User: The target is an ESAT-6-like protein from Actinomycetes.

Target sequence: MGVIEVNPAQVAKAAKAISVASRSIDAALEELTAHAGILRRSWSGEAQLAFDSAQSRFDGLMRERTALIVAISDALGELATQYSDADLAGQRVLGGS

Starting binder sequence: VSESLEAARRRAEAFRRRLDEKPIDPDDPESLARAIAALAEFVRDLPGDGLTPDEYAAIVVALYDEFLDRLARRPPR

Co-folded model of the target and the binder:
């Protein structure tokens, strides 16, 4: 059992960086979908079906991945708040074995 | 020689090479964002290659499948 030294400011910074990256993923997905959708209009029905299948799989995986990224960002943000409050209340509030 | 097809193949290979050089890291959201942005840029620029519409579609579908395969292929152990 060890004592972990946590820097709440560094944890909060990590949470923000992850949130920013999540928004970058969303923006890139929107651009991809928009560009592919424009091209799709000129494709044959068979090609459209193949693309729609690939797009559906792509969207499903990315939505799942993005949800996890957001959950991690939220958890880190809450953790930073908890450690900041504990730090104010005294030294080693989280420590102790 | 089909200049359009060769140009499209070179661009698709360059995209694949980019993914080989910087593999998608499932634990790094910035890695994923960069990879998706690169794919979006490739799709945005694809109409300039002069292929038939169905040739464009085949390339796009193949790269979507490649991207998904690379993202899913590495189970943690």
């Amino acid at each position: 059992m060890g004592v972990i030294e946590v820097n709440p400011a560094q944890v909060a910074k990590a949470a923000k960086a992850i949130s920013v990256a999540s928004r970058s993923i969303d923006a890139a997905l929107e651009e991809l979908t928009a560009h592919a959708g424009i091209l799709r209009r000129s494709w044959s029905g068979e090609a459209q079906l193949a693309f729609d299948s690939a797009q559906s799989r792509f969207d499903g995986l990315m939505r799942e991945r993005t949800a996890l990224i957001v959950a991690i960002s939220d958890a880190l943000g809450e953790l930073a708040t908890q450690y900041s409050d504990a730090d104010l209340a005294g030294q080693r509030v989280l420590g102790g074995s | 020689v089909s200049e359009s097809l060769e140009a499209a193949r070179r661009r698709a290979e360059a995209f694949r090479r980019r993914l080989d050089e910087k593999p998608i890291d499932p634990d790094d959201p910035e890695s994923l964002a960069r990879a998706i942005a690169a794919l979006a840029e490739f799709v945005r620029d694809l109409p300039g290659d002069g292929l038939t519409p169905d040739e464009y579609a085949a390339i796009v579908v193949a790269l979507y499948d490649e991207f998904l395969d690379r993202l899913a292929r590495r189970p943690p152990r």

Model: All structures and binding changes here are predictions, not measurements.

User: Binder P47 touches target L39, and binder Y64 rests against target L32, F51, A54, Q55 and F58. Evaluate the effect on affinity of P to L at position 47 plus Y to H at position 64.

Model: Predicted affinity falls sharply, and no reliable bound arrangement emerges. Smaller, more polar histidine may fill tyrosine's largely hydrophobic site poorly, though losing the rigid proline could also matter.

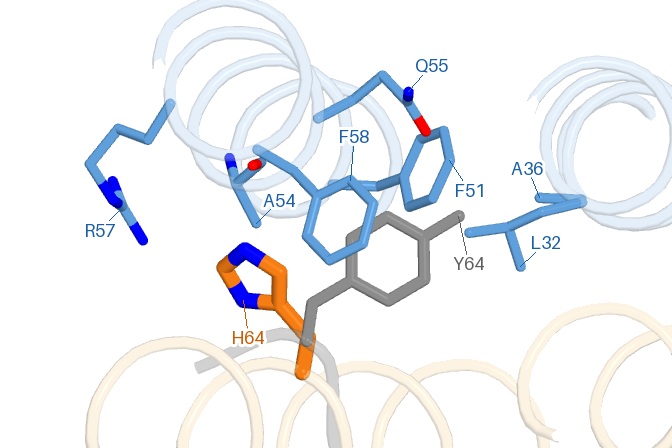
Y to H at position 64, overlaid on the earlier pose near target L32, F51 and F58, with the old side chain gray, the new orange and target residues blue. Throughout, dashed lines are the polar contacts of just the one model drawn; some don't hold up in repeat predictions, and the text doesn't count them.

User: Binder P26 makes a backbone hydrogen bond to target R65, and Y56 grazes target W43. Does P to A at position 26 with Y to L at position 56 weaken binding?

Model: No, it is predicted to strengthen it, making this mutant the current lead. A26 only brushes R65, while L56 nestles against target L39 and W43. Leucine may suit that nonpolar patch better, although this pair cannot separate the mutations.

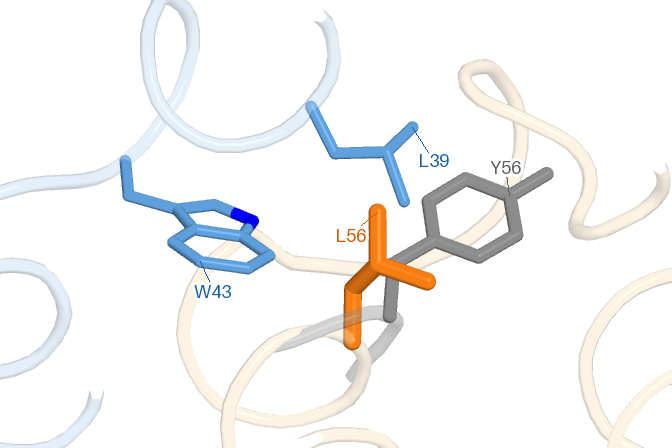
Y to L at position 56, beside target L39 and W43.

User: Binder L68 contacts target R57, F58 and L61. In the model, does L to S at position 68 tighten or loosen the complex?

Model: It tightens the modelled complex and becomes the current lead. Serine keeps only R57, but binder D69 gains a salt bridge to that arginine and binder I36 reaches target F58. A small polar residue may leave room for the charges to pair.

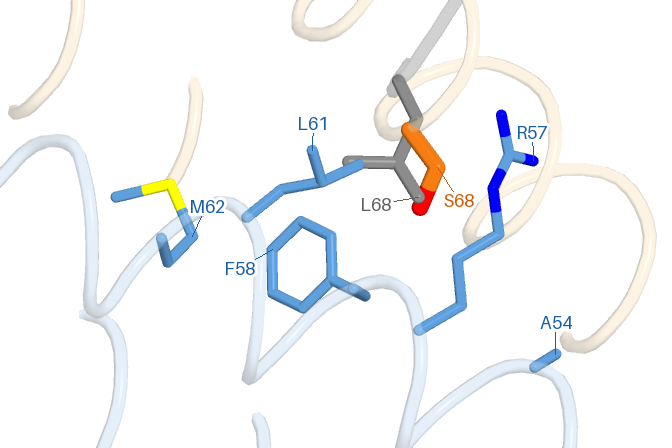
L to S at position 68, near target R57, F58 and L61.

User: Binder E13 has no lasting contact, I36 touches target A28, L29, F58 and M62, and L56 now skims target W43. How does affinity respond to E to A at position 13, I to L at position 36 and L to Y at position 56?

Model: Predicted affinity decreases. A13 makes no lasting contact, L36 trades target M62 for I25, and Y56 leans on target L39. Restoring the bulky tyrosine may be costly, but the three effects are entangled.

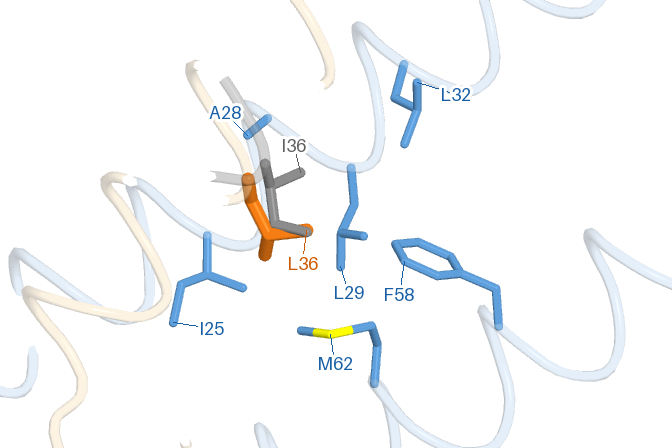
I to L at position 36, among target I25, L29, F58 and M62.

User: Binder A58 has no stable target contact. Does A to F at position 58 weaken binding?

Model: No, predicted binding looks unaffected, so the current lead stays. The ring presumably finds no target surface to cover.

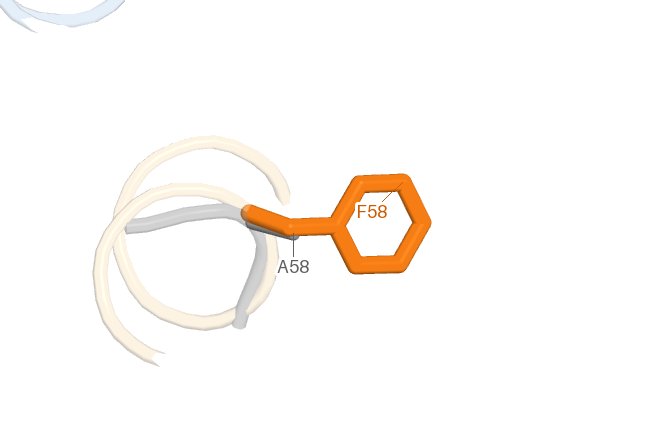
A to F at position 58, with no target residue close enough to show.

User: Binder V43 sits against target L32, H35 and A36, while D65 grazes target A54 and R57. Do V to A at position 43 and D to E at position 65 tighten or loosen the complex?

Model: They loosen the modelled complex. E65 touches A54 and forms a salt bridge with R57, but A43 only brushes target L32 and L39. The lost hydrophobic packing probably outweighs the new charge pair.

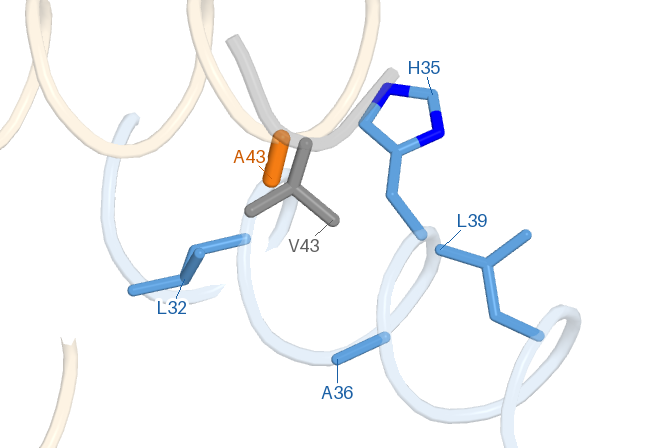
V to A at position 43, near target L32, H35 and A36.

User: Binder A40 touches target E31 and L32. Evaluate A to I at position 40.

Model: There is no discernible effect on predicted affinity, and the current lead stands. Isoleucine adds target A28, but binder L32 and A33 lose contacts, perhaps cancelling the gain.

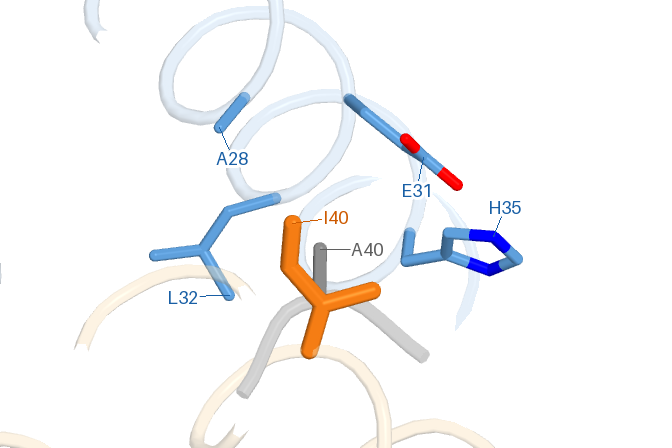
A to I at position 40, beside target A28, E31 and L32.

User: Binder F67 touches target F58. Binder L71 contacts target F58, L61 and M62, with a backbone hydrogen bond to R65. Do F to V at position 67 and L to M at position 71 weaken binding?

Model: No, predicted binding is about the same, and neither is kept. Both retain their nonpolar partners, though the hydrogen bond disappears. These sites seem to accept other hydrophobic shapes.

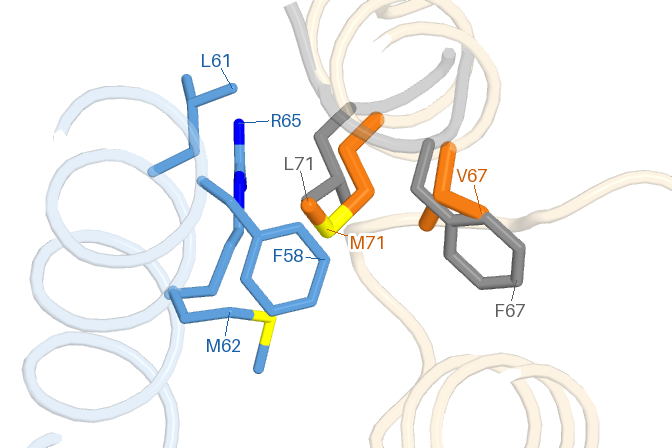
F to V at position 67 and L to M at position 71, near target F58, L61, M62 and R65.

User: Binder I36 meets target A28, L29, F58 and M62, and A40 meets target E31 and L32. Do I to M at position 36 and A to R at position 40 tighten or loosen the complex?

Model: Neither; the modelled complex is about as tight, so the current lead remains. Methionine keeps the same partners, and arginine forms a salt bridge with E31. Binder V43 loses target H35 and A36, possibly offsetting that.

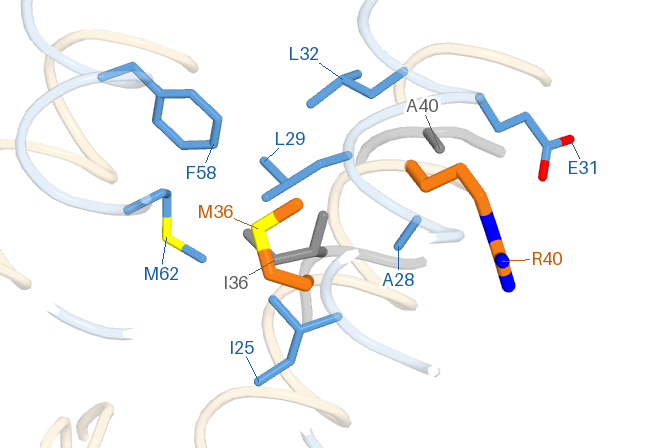
I to M at position 36 and A to R at position 40, near target L29, E31 and F58.

User: Binder A12 has no persistent contact, I36 has those same partners, and R44 touches target H35. Evaluate A to F at position 12, I to L at position 36 and R to K at position 44.

Model: Predicted affinity increases, and this mutant becomes the current lead. F12 makes no lasting contact, K44 keeps H35, and L36 exchanges target A28 for I25. Leucine may fit this hydrophobic patch better, but no mutation can be credited alone.

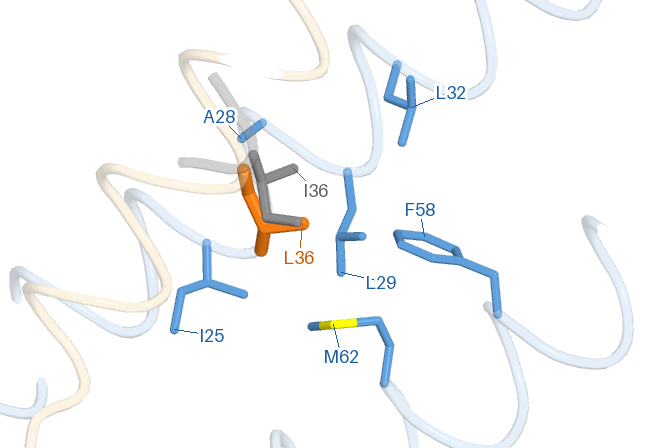
I to L at position 36, surrounded by target I25, L29, F58 and M62.

User: Binder A35 lacks steady contacts, A40 touches target L32, and L56 skims target L39 and W43. Do A to G at position 35, A to I at position 40 and L to Y at position 56 weaken binding?

Model: Yes, they are predicted to. G35 gains no contact, I40 adds target A28 and E31, and Y56 rests on L39, while binder V43 loses target H35 and A36. Isoleucine alone was neutral earlier, so suspicion falls on tyrosine or on glycine, which tends to destabilize helices.

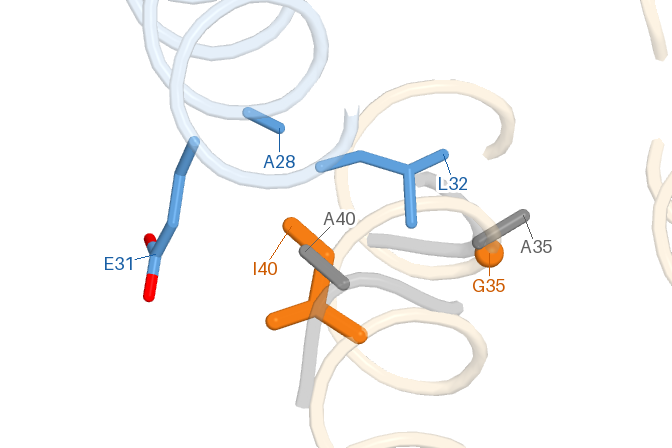
A to G at position 35 and A to I at position 40, near target A28, E31 and L32.

User: Neither binder L5 nor A58 touches the target consistently. Do L to A at position 5 and A to F at position 58 tighten or loosen the complex?

Model: Neither; modelled binding is essentially unchanged, and the current lead holds. Both positions remain outside the interface, which probably explains it.

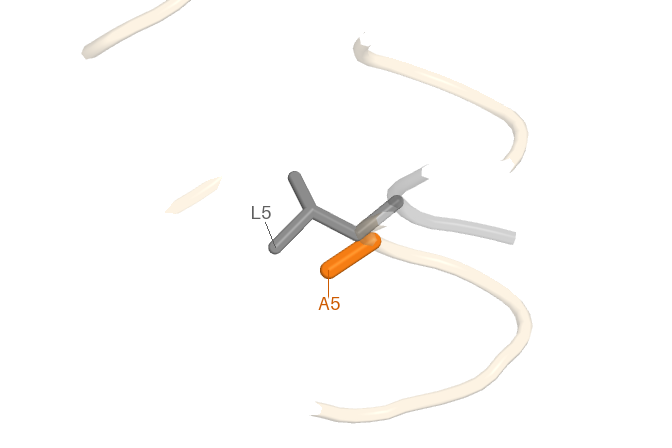
L to A at position 5, with no target residue near enough to show.

User: Binder L56 lightly touches target L39 and W43. Evaluate L to Y at position 56 alone.

Model: Predicted affinity decreases. Tyrosine contacts target H35, A36 and L39 and hydrogen-bonds to the backbone of target L32, but the binder shifts. Binder L32 loses target I25 and M62, and binder L36 loses I25. The ring seemingly fits at the expense of packing elsewhere, consistent with the earlier setbacks involving Y56.

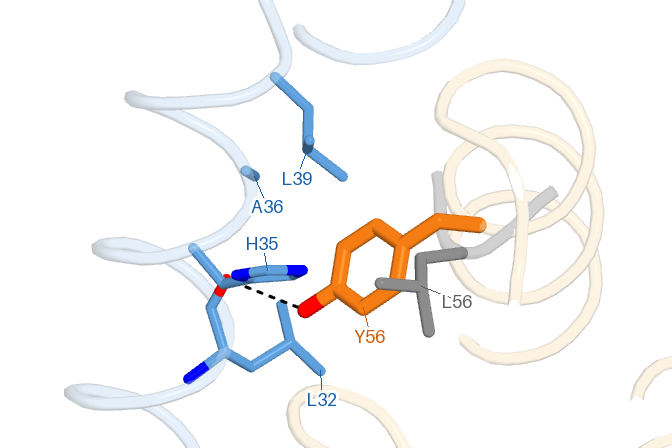
L to Y at position 56, with the old binder overlaid on the new pose, near target L32, H35, A36 and L39.

User: Binder A57 lies against target W43, and R74 has no lasting contact. Do A to V at position 57 and R to H at position 74 weaken binding?

Model: Yes, predicted binding is much weaker. V57 still touches W43, H74 gains nothing, and binder Y64 loses target A36. That hardly explains so large a drop, though branched valine might crowd the tryptophan or strain the helix.

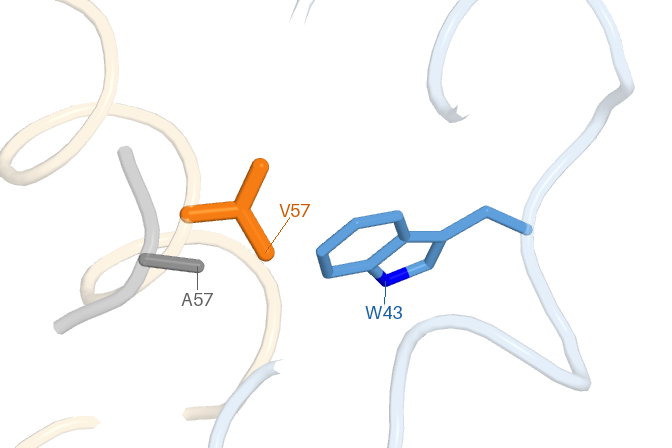
A to V at position 57, with the old binder overlaid on the new pose, beside target W43.

User: Binder P29 touches target I18 and I69. Does P to Y at position 29 tighten or loosen the complex?

Model: It loosens the modelled complex. Tyrosine keeps both partners, so contacts give no explanation. Proline's rigidity may help shape this end of the binder's second helix.

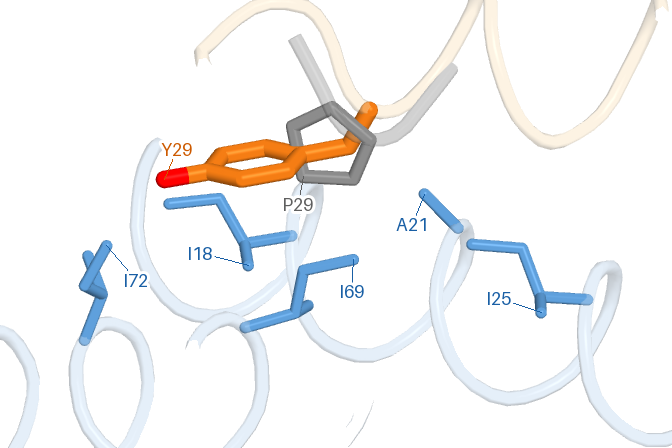
P to Y at position 29, near target I18 and I69.

User: Alongside P29's contacts with target I18 and I69, binder P53 makes a backbone hydrogen bond to target W43. Evaluate P to Q at position 29 with P to K at position 53.

Model: Predicted affinity decreases. Q29 adds target A21, while K53 touches target S42 and loses the hydrogen bond. Losing either proline's rigidity could be responsible.

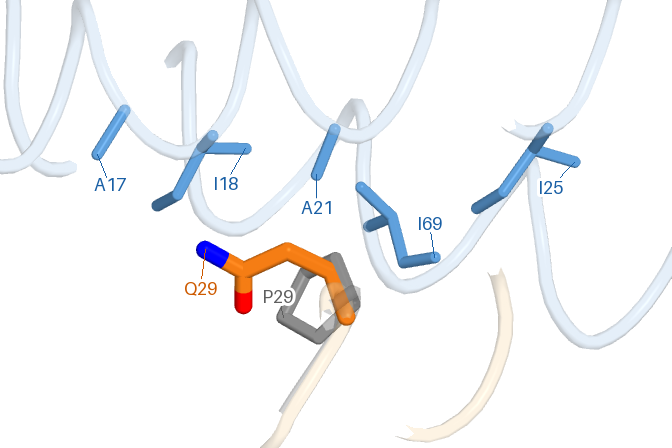
P to Q at position 29, near target I18, A21 and I69.

User: Which design comes out best, and what does this target want?

Model: The current lead, carrying F12, A26, L36, K44, L56 and S68, is predicted to bind far better than the starting binder, with a confidently modelled interface.

Final sequence: VSESLEAARRRFEAFRRRLDEKPIDADDPESLARALAALAEFVKDLPGDGLTPDELAAIVVALYDEFSDRLARRPPR

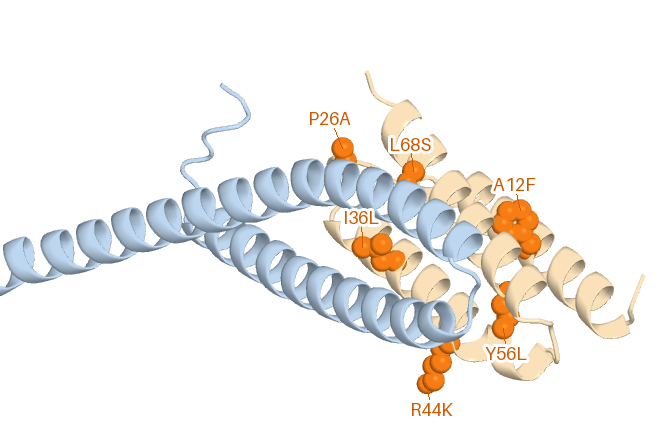
The final complex, with the target pale blue, the binder pale orange and mutated side chains as orange spheres.

The predictions favor a hydrophobic face across the binder's second and third helices. Binder L32, L36, L39 and V43 cover target I25, L29, L32, F58 and M62. Binder V60, V61 and Y64 gather around target F51, while positions 67 and 71 accept different nonpolar side chains. Near target R57, the predictions prefer small, polar S68 beside acidic D69. They also favor leucine at binder position 56 and proline at 29.

Avoid tyrosine at 29 or 56. More tentatively, since these changes came in pairs, avoid shrinking binder V43, enlarging A57, or replacing P47, P53 or Y64. Extra bulk at binder position 40 or 58 brings no predicted gain, and added salt bridges do not reliably compensate for lost packing.